# Editing a nanobody against a Corynebacterium DUF4258 protein

A tryptophan on one of the target's strands lay within a site it shared with tyrosines, an acidic loop and part of a helix. The target was a DUF4258 domain-containing protein from Corynebacterium, possibly a single domain of it. All structures and outcomes here were computed, and none was measured in an experiment.

Target: MTSELVLTAHARRRMRQRGISQNEILQVLRDPETRFPGKSPGTTQYRKKLGNVICVVAVDDEYPWKIVTVFSVEEGF

Starting nanobody: DVQLVESGGGVVQPGGSLRLSCVASGYTISTNNQGWYRQAPGKEREKVAHINLFGRTTYADSAKGRFTISRDESKNTVYLQMNSLRPEDTAAYYCRALVAGLLSQYWGQGTLVTVSS

The predicted pose of the binder on its target:
Amino acid sequence: MTSELVLTAHARRRMRQRGISQNEILQVLRDPETRFPGKSPGTTQYRKKLGNVICVVAVDDEYPWKIVTVFSVEEGF
Amino acid sequence: DVQLVESGGGVVQPGGSLRLSCVASGYTISTNNQGWYRQAPGKEREKVAHINLFGRTTYADSAKGRFTISRDESKNTVYLQMNSLRPEDTAAYYCRALVAGLLSQYWGQGTLVTVSS
Repeated sequence: MTSELVLTAHARRRMRQRGISQNEILQVLRDPETRFPGKSPGTTQYRKKLGNVICVVAVDDEYPWKIVTVFSVEEGF
Repeated sequence: DVQLVESGGGVVQPGGSLRLSCVASGYTISTNNQGWYRQAPGKEREKVAHINLFGRTTYADSAKGRFTISRDESKNTVYLQMNSLRPEDTAAYYCRALVAGLLSQYWGQGTLVTVSS
């Protein structure tokens, strides 16, 4: 875990459940393809295709960067 | 290199107004988050106002109704309009940027605001 990120307990559980690595989270944040307002106020969702589309939700107004949750969107068939 | 340069501070009487500017270089403000913080002597630095990449603003209770954060994307500049100034607003004011692509925060050098008769 880098000094730039804080992973909440919820985010760590989702990483394990979805097989999302910290390196994938960093790739999304460093070069996101799309950005959306998060469902919770004061958060932003960042997305990038890394095989599946990896989605990272971060708090807008905190440093180190606080990651609230992560998930993936599988491509349809 | 990311730089934030504040200006617009000065000495003003109670009830007066000032507009602070924060000129950003080395990143684009429109896809990132910015805020204004202040620190009075002997006190901890505190948030005054924040604006996210979608333009949503939030304010400290002490600033609500008197201060307005805004930005001009064409000038890559963030503003703080301060109205109805009080002596307790006396502080150094700092611009802060949260830059996602760099996973970093950046601070300006500060601009001094003094509210006194």

Numbering runs sequentially along each chain, with no antibody scheme. At the start, the binder's CDR1 and CDR2 met target D60, and its framework K47 formed a salt bridge with target D61. CDR2 also covered the target's R35–P37 strand, while CDR3 lay against target W65. Every edit was to the binder, and each step was compared with the running best, initially this sequence.

## Step 1: H50→R, F54→Y, A100→P

The predicted effect was strongly negative, with no reliable pose. Binder H50 had hydrogen-bonded to the backbone of target D60, F54 had covered target R35, F36, P37 and T44, and A100 had touched target Y46 and W65. With all three altered, no single cause stood out.

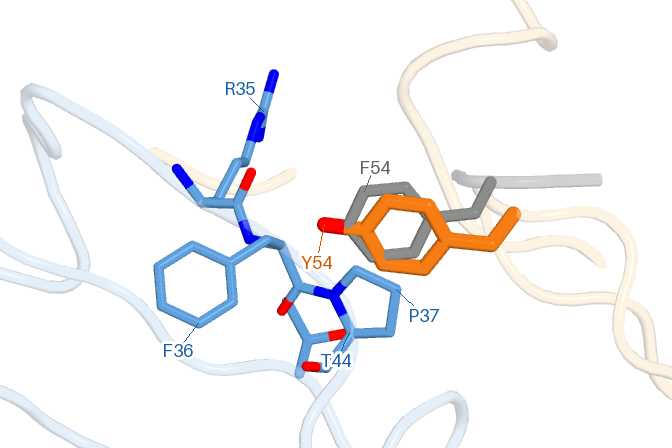
F54→Y is shown with target R35, F36, P37 and T44, the old side chain gray, the new one orange and the target blue. Here and below, any dashes link polar atoms that lie close in one sampled model; the text follows the consensus of the predictions, so the two can differ.

## Step 2: N52→T, A100→P

This pair also had a large negative predicted effect, and the binder could not be placed confidently. In CDR2, N52 had hydrogen-bonded to target D60. The shorter threonine may not have reached it, or proline may have distorted CDR3.

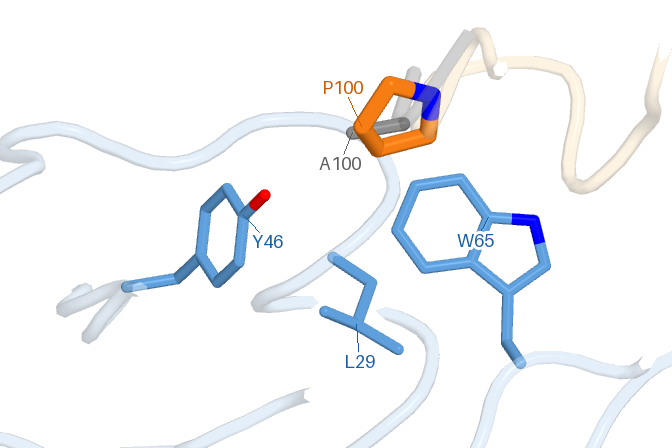
A100→P appears beside target L29, Y46 and W65.

## Step 3: R56→M, A100→R

The predicted effect was positive, and both edits entered the running best. In CDR2, R56 had lacked a steady contact, whereas methionine rested on target P37. Binder R100 kept alanine's contacts with target Y46 and W65, added L29 and P32, and hydrogen-bonded to the L29 backbone. Arginine's long stem and polar tip plausibly suited this surface despite the like charge of nearby target R35, although either edit could have supplied the gain.

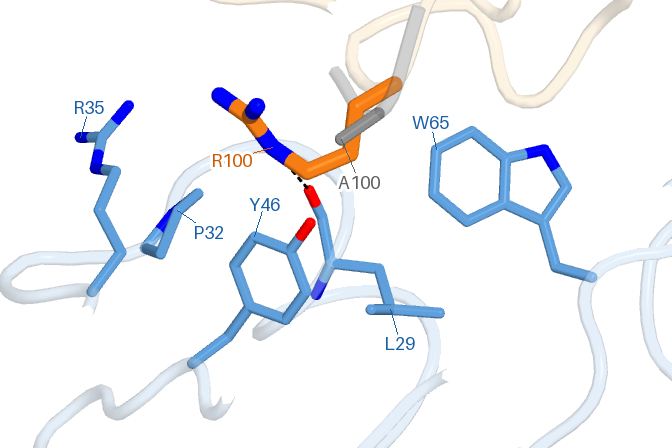
A100→R is drawn among target L29, P32, R35, Y46 and W65.

## Step 4: N33→K, F54→L, Q105→F

Together these had a strongly negative predicted effect and left the pose uncertain. Binder N33 had hydrogen-bonded to the backbone of target D60, and Q105 had lain against target Y63. Replacing either, or removing the flat F54 ring from the target strand, could have spoiled the fit.

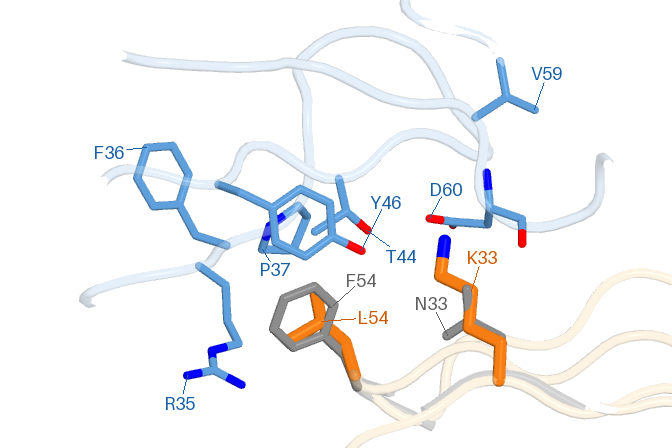
F54→L and N33→K are laid onto the earlier pose near target R35, F36, P37, Y46 and D60.

## Step 5: L98→D, L103→E

A large negative effect was predicted, without a dependable pose. In CDR3, L98 had packed against target D61, Y63 and W65, and L103 against target E4, L26, L29 and R30. Carboxylates are costly to bury and may also have been repelled by the target's acidic residues.

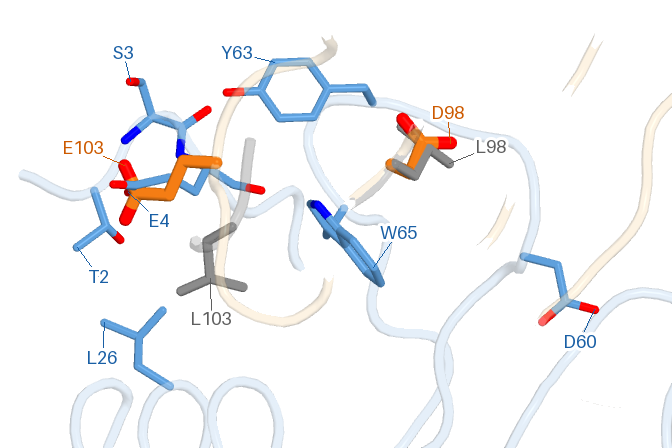
L103→E and L98→D are overlaid on the earlier pose beside target E4, L26, D60, Y63 and W65.

## Step 6: N52→F, L103→S

The predicted effect was sharply negative, and no clear pose emerged. Phenylalanine could not supply binder N52's side-chain hydrogen bonding at target D60, while serine offered little of leucine's nonpolar surface to the target helix.

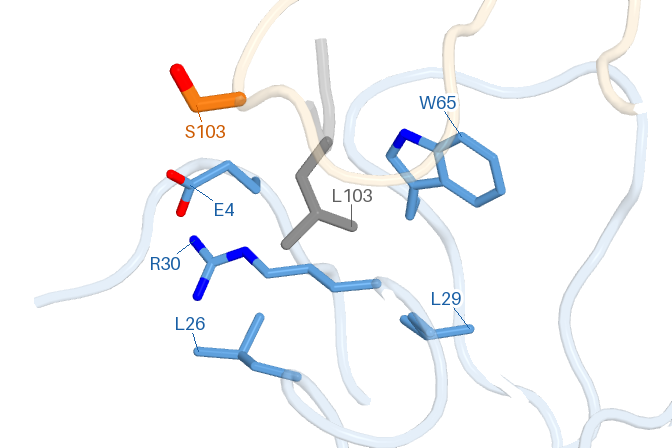
L103→S is placed on the earlier pose near target L26, L29, R30 and W65.

## Step 7: R96→W, L98→M, L103→W

These edits were strongly negative in predicted effect, with no trustworthy pose. In the running best, CDR3's R96 hydrogen-bonded to the backbone of target D61. That bond may have been lost, or the bulky tryptophans may have crowded the interface.

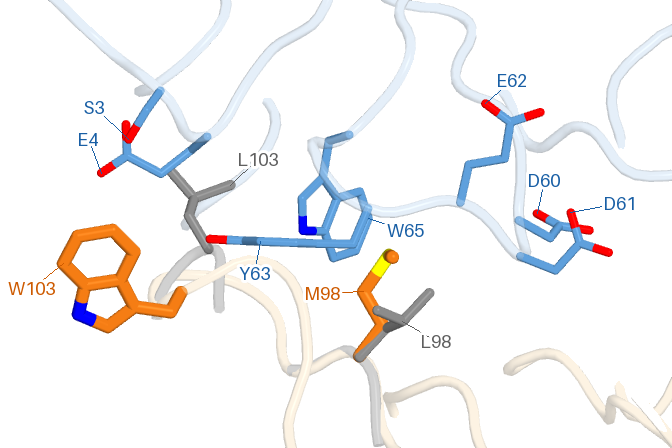
L103→W and L98→M are laid onto the earlier pose beside target D61, Y63 and W65.

## Step 8: R96→I, L103→W

Again the predicted effect was large and negative, and the pose unresolved. Binder L98 was intact this time, so its replacement was not needed for such a loss. Isoleucine's inability to bond to target D61 and tryptophan's bulk at the helix both remained possible causes.

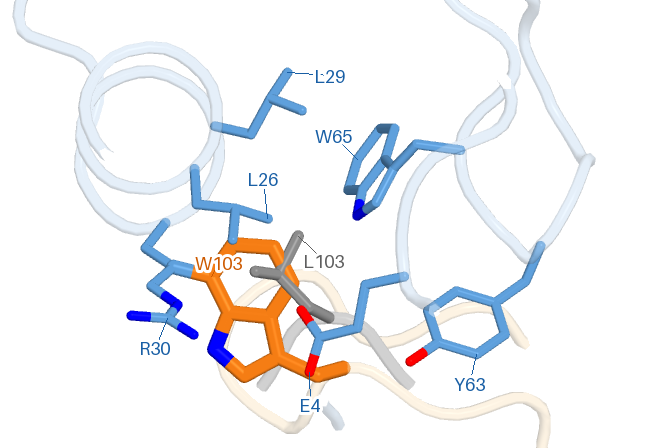
L103→W is shown with target L26, L29, R30, Y63 and W65.

## Step 9: F54→K, L98→Y, L103→H

The prediction showed a strongly negative effect and no settled pose. Lysine replaced a ring with a positive charge near target R35, while both CDR3 leucines became more polar rings that may have fitted poorly.

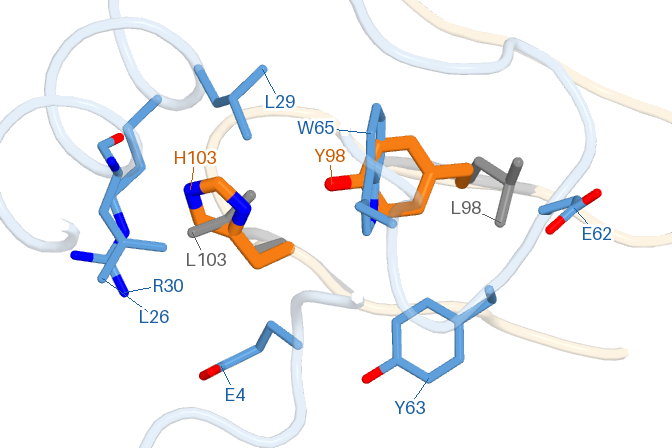
L103→H and L98→Y are overlaid on the earlier pose near target L29, R30, Y63 and W65.

## Step 10: H50→F, G101→A, S104→A

The predicted effect was positive, and all three edits were carried forward. Binder F50 gave up histidine's hydrogen bond but still packed against target D60 and D61, so that bond appeared dispensable. As before, position 101 only grazed target R30, and position 104 target Y63 and W65. The alanines may have steadied CDR3, but the contacts did not explain the gain.

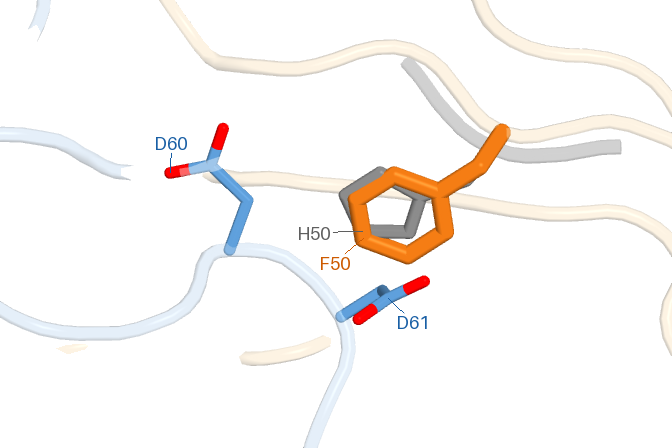
H50→F is drawn against target D60 and D61.

## Step 11: L103→P, Y106→N

This pair produced a large negative predicted effect and no credible pose. Binder L103 by now packed against target L29, R30 and W65, whereas Y106 had no steady contact. Proline may have cost that packing, though either edit could have reshaped CDR3.

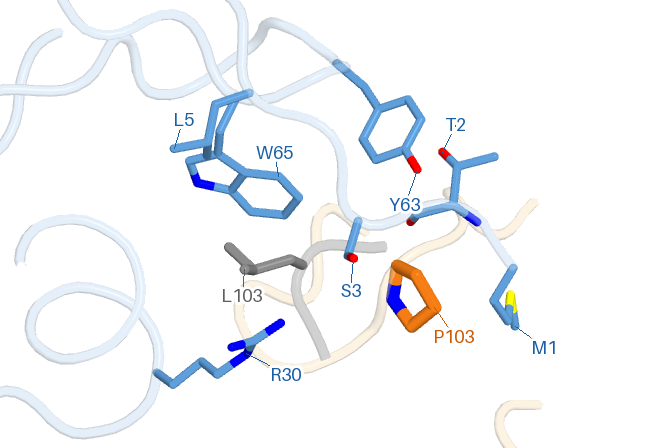
L103→P is placed on the earlier pose near target L5, R30, Y63 and W65.

## Step 12: R96→S, R100→H, L102→I

The predicted effect was negative. Binder S96 lost the bond to target D61, and position 102 still made no steady contact. Arginine at 100 had bonded to the backbones of target L29 and R30. Histidine kept the L29 bond and added one to target Y46, but lost the R30 bond and the packing on L29 and P32. New contacts elsewhere, including binder K47's bond to the target D61 backbone, apparently did not compensate.

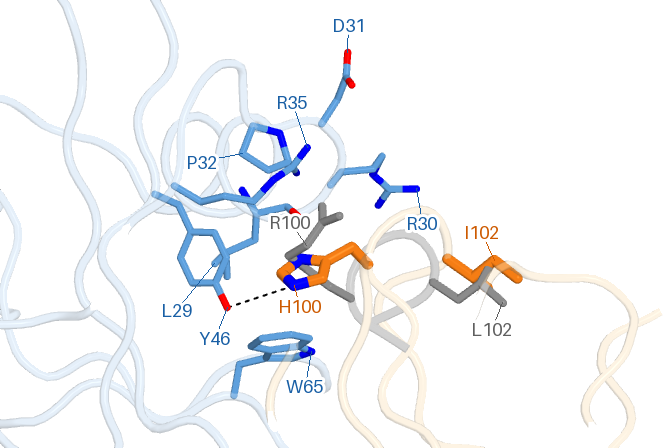
R100→H and L102→I appear with target L29, R30, P32, Y46 and W65.

## Step 13: L53→D, F54→T, L103→R

The effect was predicted to be strongly negative, with the pose in doubt. Binder L53 had packed against target R35 and T44, next to F54. All three edits swapped nonpolar contacts for polar or charged groups, probably stripping packing from both CDR2 and CDR3.

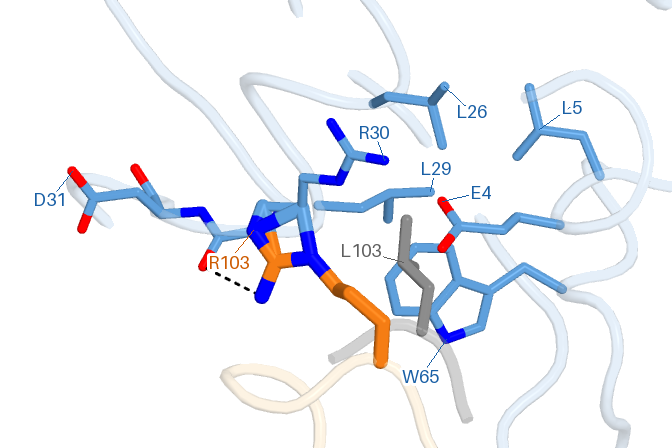
L103→R is shown among target L26, L29, R30 and W65.

## Step 14: R100→K, A101→S

Here the predicted effect was negative. Binder K100 stayed against target Y46 and W65 and near R35, but lost both backbone hydrogen bonds and the packing on L29 and P32. Binder S101 gained a backbone bond with target R30, while L98 slipped off target Y63 and L103 off W65. Positive charge alone seemed a poor substitute for arginine's broad, hydrogen-bonding tip.

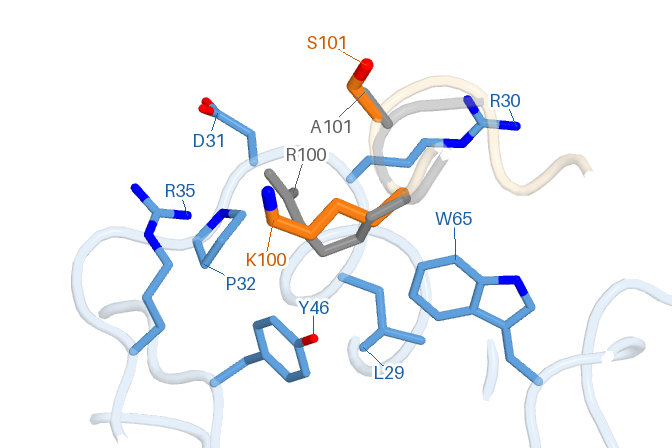
R100→K and A101→S are drawn with target L29, R30, P32, R35, Y46 and W65.

## Step 15: F54→M, L98→E

A strongly negative effect was predicted, and no firm pose remained. Methionine lacked the ring that had covered the target strand, and glutamate brought a negative charge to a position beside target D61, Y63 and W65.

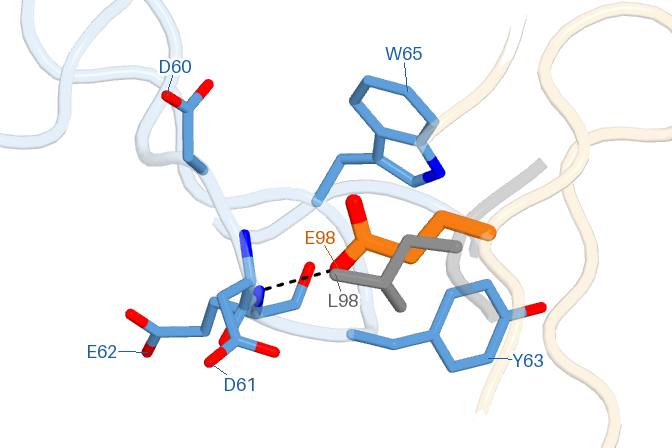
L98→E appears next to target D60, D61, E62, Y63 and W65.

## Step 16: F50→S, N52→R, L103→G

The predicted effect was heavily negative, without a convincing pose. Serine and glycine removed side chains that had packed against the target's acidic loop and helix, respectively. Any attraction between binder R52 and target D60 did not rescue the combination.

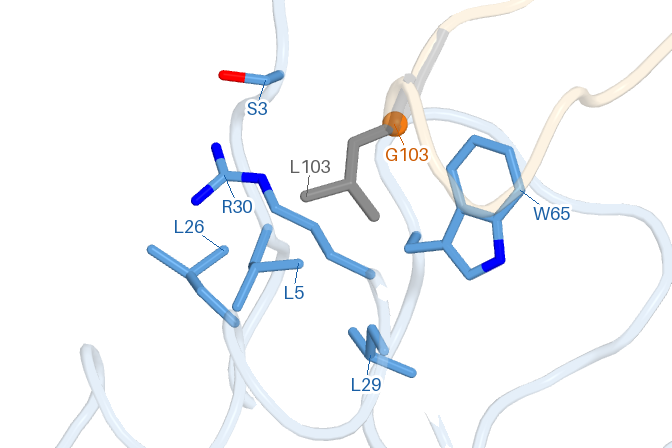
L103→G is laid onto the earlier pose near target L26, L29, R30 and W65.

## Step 17: F54→Y, A101→I

These edits had a large negative predicted effect. Binder Y54 retained phenylalanine's packing and added hydrogen bonds to the backbones of target R35 and F36, while I101 still only brushed target R30. Binder L53 lost contact with target T44, but the contacts hardly accounted for so large a decline.

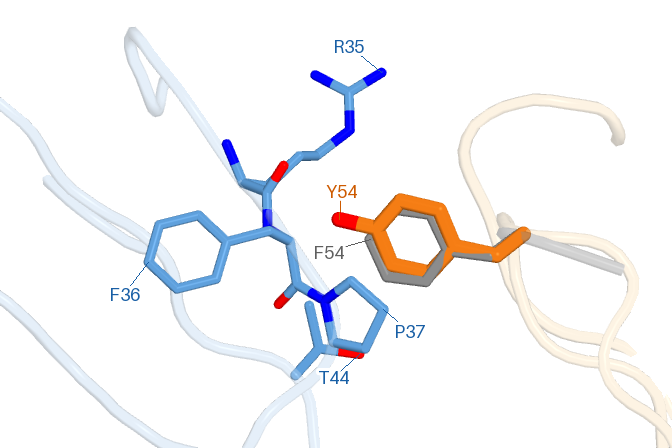
F54→Y is shown against target R35, F36, P37 and T44.

## Step 18: N33→H, L102→G

The predicted effect was strongly negative. Binder H33 packed against target D60 but traded asparagine's bond to its backbone for one to target Y46. Binder G102 lightly touched target Y63 and W65, and A101 gained packing on target L29 and Y46. However, binder R96 lost its bond to target D61, and R100 lost its bond and packing at target L29, suggesting that CDR3 had shifted.

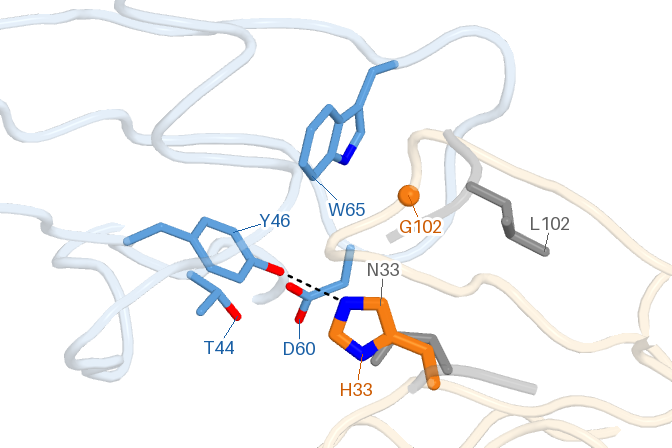
N33→H and L102→G are drawn with target T44, Y46, D60 and W65.

## What the target favored

The overall best came from step 10 and carried H50→F, R56→M, A100→R, G101→A and S104→A. Its predicted advantage over the start was large, and its interface was modelled with confidence.

Final nanobody: DVQLVESGGGVVQPGGSLRLSCVASGYTISTNNQGWYRQAPGKEREKVAFINLFGMTTYADSAKGRFTISRDESKNTVYLQMNSLRPEDTAAYYCRALVRALLAQYWGQGTLVTVSS

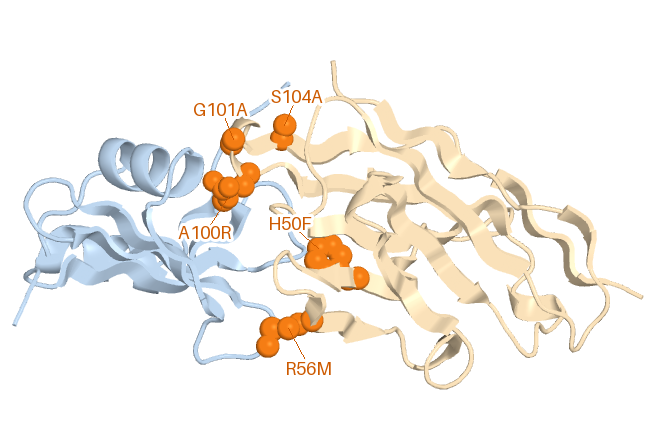
The final complex shows the target in pale blue, the binder in pale orange and the side chains that differ from the start as orange spheres.

Because edits always came in groups, preferences at single positions remained inferences. At the target's acidic loop, the predictions favored hydrogen bonds from binder N33, N52 and R96, a salt bridge from K47, and a ring at position 50. Along the target's R35–P37 strand, they favored nonpolar cover from binder L53, F54 and M56. Around target W65, they favored leucines at binder 98 and 103, with arginine at 100 reaching the backbone of target L29 and R30. Alanine suited the lightly touching binder positions 101 and 104.

The predictions disfavored every combination that replaced binder F54, L98 or L103, whether with charged, small or bulky residues, as well as both that put proline at 100. Added hydrogen bonds did not guarantee improvement, and the favored designs gained packing or kept it while preserving the bonds from binder N33 and N52 to target D60.